Biochemist: What is the target, and where does the binder sit?

Structural biologist: It is a tyrosine-specific protein phosphatase domain-containing protein from Thermodesulfobacteriota. The site spans exposed aromatic residues on its strands, the neighboring loops and adjacent helices. All structures and binding effects here are computed estimates, with no experimental test behind them.

Biochemist: The target sequence is: MTRPLKKVLVLPHREAITHLGSFGAQREKSCWIAVFKGKIPESAKGVRPRFFAFLEFDDVEKEETAYAFGLLLFDEEQARWAAQTLTEALEAGCEEFIFSCDAGRSRSAGLAEAFATFLKELEIPFEKKHSRPPSPNPLAKGRLYQALKGFAQKLL

The starting design, a 92-residue minibinder, is: ERFQGLQFDYDSARQKRRLRRFERQNRRVFERFLRRHGGTEPGRRLRRLLARFERLAARLLRDDGEEVSPALFWDIADVVYQIARVIRLNDR

Predicted complex (target, then binder):
């Protein structure tokens, strides 16, 4: 028996919110990982994903760049939080995994690439769709992937 | 000892258990932060946010509904986001 494909969506915040608020959305089967800055926007509060993690980090690729410019890093604690949310969502049978940031191209794409690599290693079938041309942030990818590996044994 | 985020769910019973876990996991983080920053603006901000969190948690615990209302869900999400932010911006 073939399991249905998981959906990995990479979107700007506005498109993620529209998707989660649409009539056909599988809200009880959705997990939303969002990179906000400063506050949760009021527009997000019209939707209700089953699993949700909100992160805050700038689009930096190197720690020294963040230090030089006073920017926020995607640290190991945020990576563990996102990884825990994603693995709990997988265990709960979520079918849709939505990654968003303002542009929908770099921070969210890096996170989604980490998750997609993880699903591939677990032989979980998925499709990944980007609404914008991706330019995945390598720091976001690397840190989330390392955190996901720490949770892998719980899923086996 | 690092700040642990709150896992969100619309199911009221699961959300209540997750609120209790969130408090346990972060008790020492909050205590240490308040010892280090208690007389400063970040310490006062964390105290206000924790007080708001406790009021929202009490509202959830009193609610016998099967689902967390959307307003309560997002009020809790807001306060947890701001708590995380205060700690993150003042971590050394």

Each mutant is made from the running best and compared with it. What does R85F do, in the binder's third helix?

Structural biologist: Predicted binding is reduced. Binder R85 lies against target E56 and forms a salt bridge with it. The mutant cannot be placed reliably on the target, so any problem with fitting a rigid ring there is conjecture.

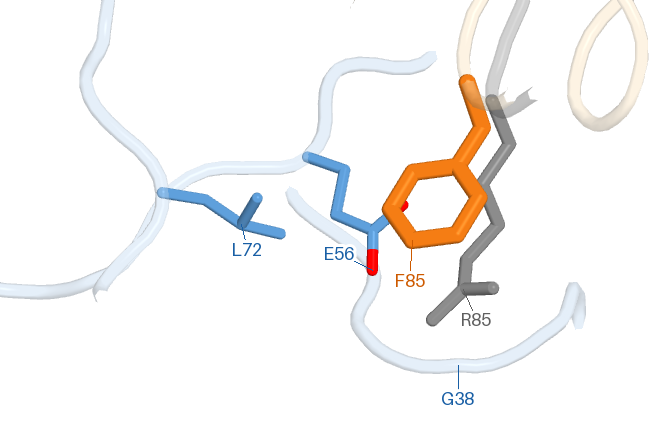
R85F beside target G38, E56 and L72, with the old side chain gray, the new one orange and target residues blue. Each close-up shows one of several predicted models, with close polar atoms joined by dashes; a bond that most other predictions lack is treated as absent in the text.

Biochemist: And A77L, earlier in that helix?

Structural biologist: It scores below the running best. Binder A77 only grazes target I40 and F54. Leucine may need more room than that gap offers, though the modeled complex is too uncertain to show a clash.

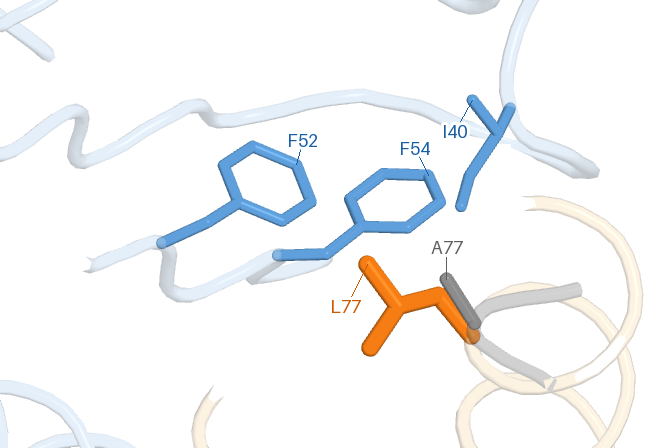
A77L with target I40, F52 and F54.

Biochemist: What about V80F, one turn along?

Structural biologist: Predicted binding is essentially unchanged. Binder V80 rests against target F54, whereas phenylalanine finds no consistent partner. Binder F8 also loses target F54, and binder Y81 loses target K39. The contacts don't explain why these losses cost so little.

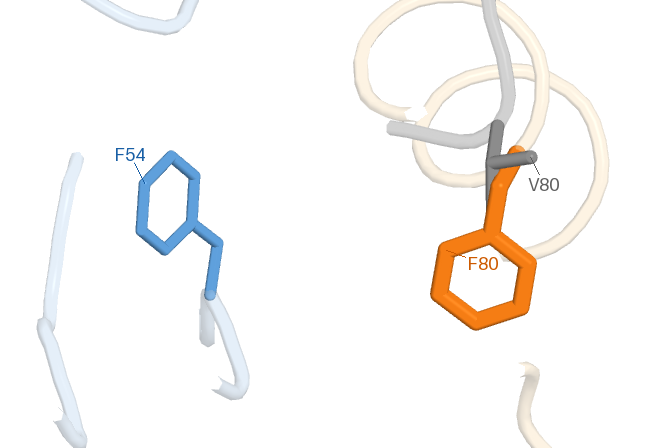
V80F with target F54.

Biochemist: Next door, how does Y81L fare?

Structural biologist: Computed binding goes down. Binder Y81 lies among target G38, K39, I40 and F54, and hydrogen-bonds to the G38 backbone. Leucine has neither the flat ring nor the hydroxyl. With no dependable placement for this mutant, it is unclear which loss matters.

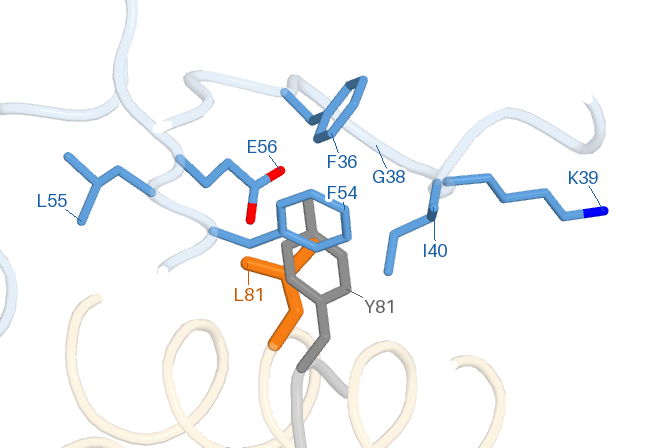
Y81L with target F36, G38, K39, I40 and F54 to E56.

Biochemist: What happens with D78Y, also in the third helix?

Structural biologist: This mutant is far less likely to bind, by the model. Binder D78 forms a salt bridge with target K45, and tyrosine removes the charge while adding bulk. Either could be responsible, since the prediction settles on no clear arrangement.

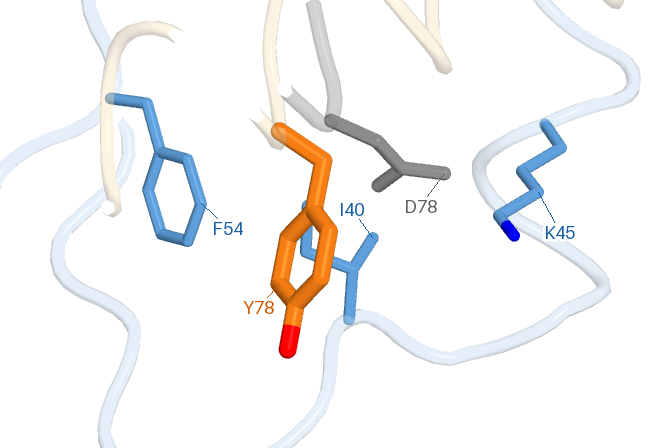
D78Y with target I40, K45 and F54.

Biochemist: Back at binder position 85, what about R85L?

Structural biologist: It scores about level with the running best. Leucine still touches target E56 but cannot form arginine's salt bridge. Binder R88 loses its bridge to that glutamate too, while binder F8 gains a backbone hydrogen bond with target F52. The charge at 85 looks dispensable, so phenylalanine's trouble probably lies in its size or shape.

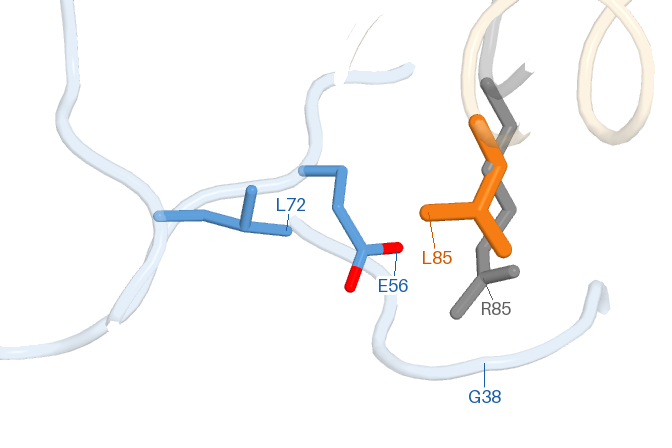
R85L with target G38, E56 and L72.

Biochemist: And Y81V?

Structural biologist: It is expected to reduce affinity. Valine still reaches target I40 and F54, but gives up tyrosine's contacts with target G38 and K39, including the hydrogen bond. Binder F8 and V80 also lose touch with target F54. A short side chain seems unable to span the space between the target's strand and loop.

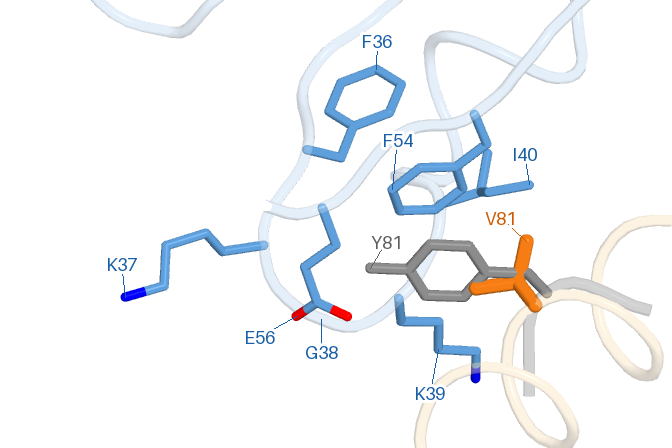
Y81V with target F36 to I40, F54 and E56.

Biochemist: In the binder's N-terminal loop, what does L6Y do?

Structural biologist: Computed binding holds about steady. Binder L6 just brushes target W81. With tyrosine there is a backbone hydrogen bond to that tryptophan, but binder Q7 no longer nestles against target T85, so gain and loss may cancel. The starting design remains the running best.

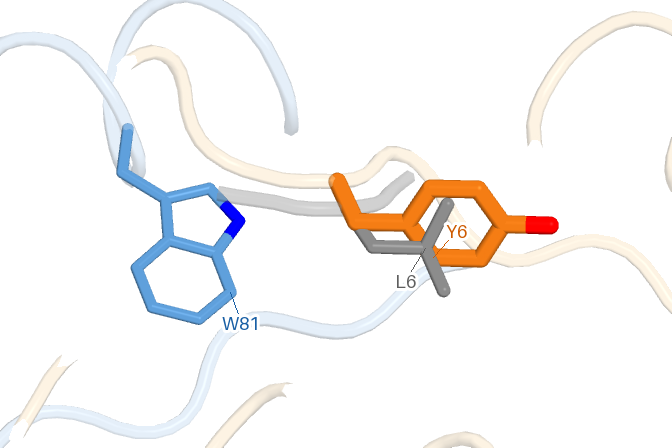
L6Y with target W81.

Biochemist: What about P70N, at the start of the binder's third helix?

Structural biologist: Predicted binding is greatly improved, and this becomes the running best. Binder P70 makes only glancing contact with target R48. Asparagine has an amide that can donate hydrogen bonds, and it makes one to the backbone of target K45, plausibly securing this end of the helix. Meanwhile, binder Y10 trades target R48 for R27, and binder R85 eases away from target E56.

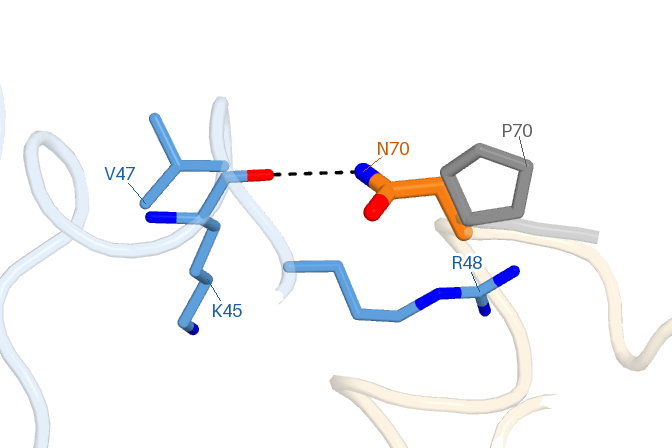
P70N with target K45, V47 and R48.

Biochemist: With N70 in place, how does Y10T in the N-terminal loop compare?

Structural biologist: It scores above the running best and is carried forward. Binder Y10 leans on target R27, E28 and R50. Threonine sits against target R48 and R50, and its backbone hydrogen-bonds to that of R50. Binder F8 gains a similar bond with target F52, while binder F3 and D9 meet target W81 and F51, respectively. Threonine favors extended backbones, so it may help the loop line up along the target's strand, outweighing a lost salt bridge between binder E67 and target R27.

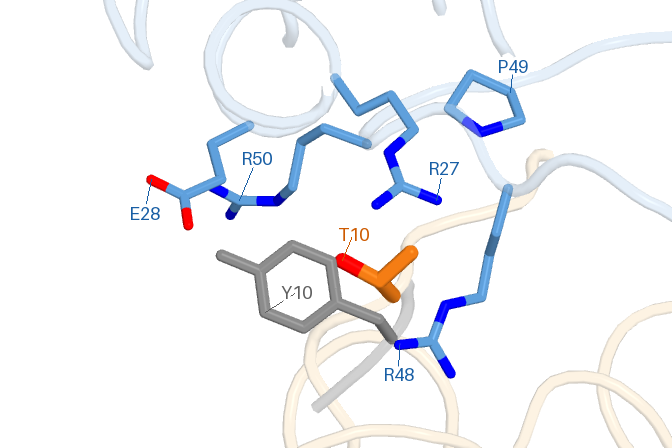
Y10T with target R27, E28, R48, P49 and R50.

Biochemist: And Q7T, in the same loop?

Structural biologist: It is expected to enhance affinity, so the running best now carries P70N, Y10T and Q7T. Binder Q7 touches target Q84 and T85, hydrogen-bonding to Q84. Threonine instead concentrates on target T85 and hydrogen-bonds there, and binder A84 comes into contact with target F54. The shorter polar side chain may let the binder settle closer.

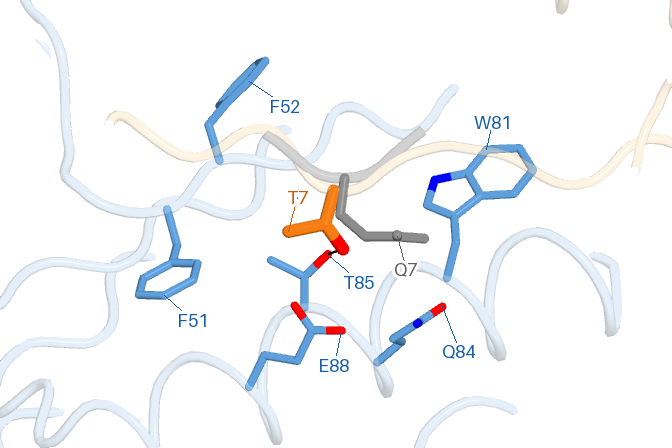
Q7T with target F51, F52, W81, Q84, T85 and E88.

Biochemist: What does Y81L do on this background?

Structural biologist: Predicted binding is reduced again. Binder Y81 now spans target F36, G38, K39, I40, F54 and E56, with hydrogen bonds to E56 and the backbones of F36 and G38. Leucine retains only K39, I40 and F54. Binder R85 regains its close contact with target E56, but binder A84 loses target F54. Hydrophobicity alone appears insufficient.

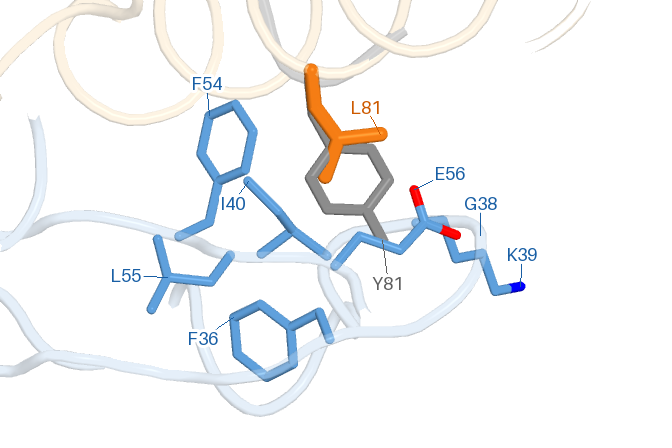
Y81L with target F36, G38, K39, I40 and F54 to E56.

Biochemist: And Y81F?

Structural biologist: Predicted binding is about the same. Phenylalanine loses tyrosine's hydrogen bonds yet touches the same target residues, and binder R85 again lies against target E56. Taken with leucine and valine, this suggests that the broad aromatic ring matters much more than the hydroxyl. Tyrosine stays.

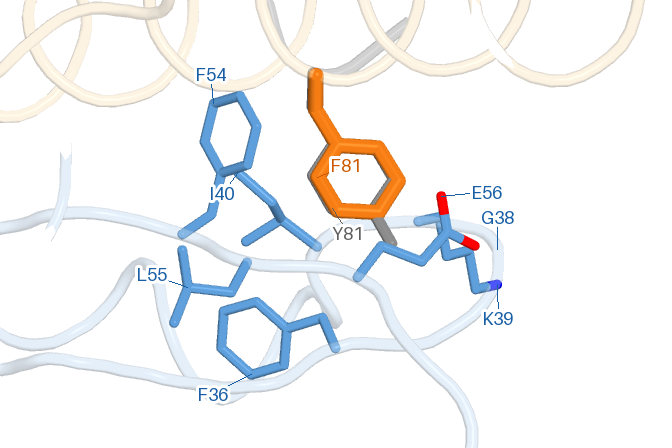
Y81F with target F36, G38, K39, I40 and F54 to E56.

Biochemist: Near the end of the third helix, what about R88S?

Structural biologist: It scores roughly even with the running best. Binder R88 forms a salt bridge with target D75, hydrogen-bonds to the backbones of target E56 and L73, and lies along target Q78. Serine merely skims target L72. The contacts alone don't account for this tolerance, though exposed polar interactions often gain little over contact with water.

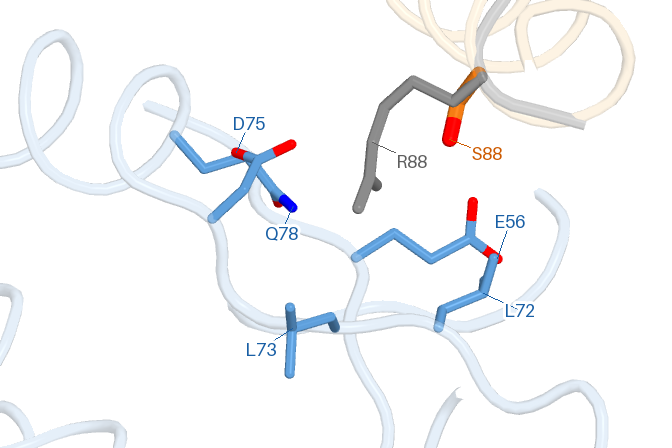
R88S with target E56, L72, L73, D75 and Q78.

Biochemist: How does F8L fare, in the N-terminal loop?

Structural biologist: The mutant is less likely to bind, by the model. Binder F8 contacts both target F52 and F54. Leucine keeps F52, including the backbone hydrogen bond, but misses F54. Binder A84 loses target F54 too, and binder F3 loses target W81, although binder L6 gains a backbone hydrogen bond there. The ring's reach probably helps cover this aromatic patch.

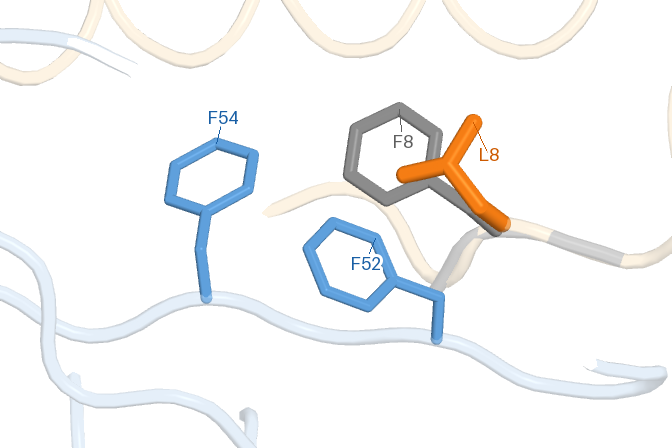
F8L with target F52 and F54.

Biochemist: What about W74M, in the third helix?

Structural biologist: Computed binding goes down sharply. Binder W74 fits among target W32, I40, A44, K45 and F52, and hydrogen-bonds to the backbone of target V47. Methionine touches target K45, P49, F52 and F54, losing the rest. Binder T7 shifts from target T85 to W81 and Q84, binder F8 loses target F54, and binder A77 meets target F52. A thin, flexible chain apparently cannot replace the indole as an anchor.

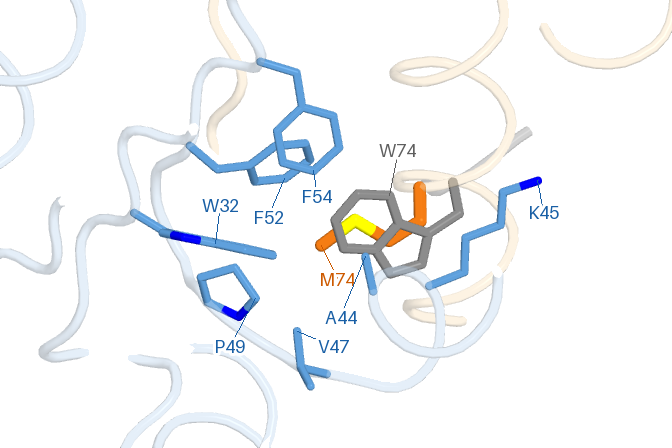
W74M with target W32, A44, K45, V47, P49, F52 and F54.

Biochemist: And Q4E, near the binder's N-terminus?

Structural biologist: Predicted binding is effectively unchanged, so glutamine stays. Binder Q4 hydrogen-bonds to target R80, and glutamate turns that into a salt bridge. The charges are complementary, but the cost of drawing them out of water may offset the attraction.

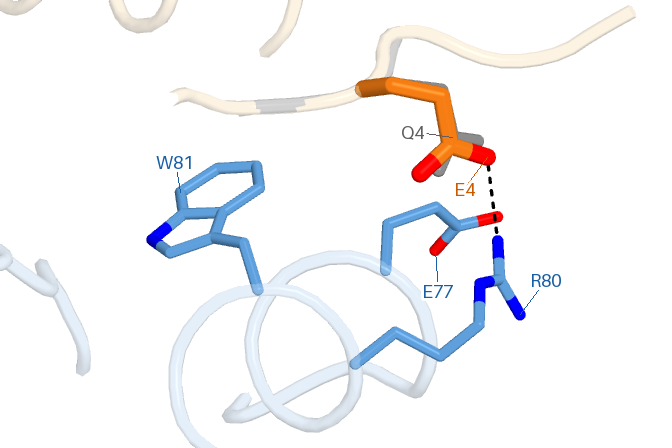
Q4E with target E77, R80 and W81.

Biochemist: Which design comes out best overall?

Structural biologist: The one with Q7T, Y10T and P70N. It scores far above the starting design, and its interface is predicted with confidence.

Its sequence is: ERFQGLTFDTDSARQKRRLRRFERQNRRVFERFLRRHGGTEPGRRLRRLLARFERLAARLLRDDGEEVSNALFWDIADVVYQIARVIRLNDR

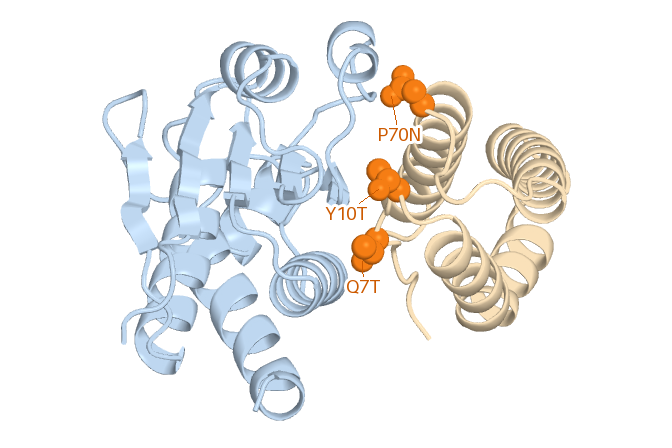
The final complex, with the target pale blue, the binder pale orange and the side chains that differ from the start as orange spheres.

Biochemist: So what does this target want from a binder?

Structural biologist: The predictions favor an aromatic core. Binder W74 fills the pocket around target W32, I40 and F52. Tyrosine or phenylalanine at binder 81 spans target F54 and the G38 loop, and binder F8 covers target F52 and F54.

Around that core, they favor compact polar side chains: asparagine at binder 70 for the target K45 backbone, aspartate at 78 for that lysine's charge, threonine at 7 for target T85, and threonine at 10, where the binder's backbone pairs with target R50.

They disfavor swapping the core rings for aliphatic chains, and adding bulk as in A77L, D78Y or R85F. Binder positions 4, 6, 80 and 88 tolerate the substitutions tried, as does 85 with leucine, and making or breaking peripheral salt bridges does little for predicted binding.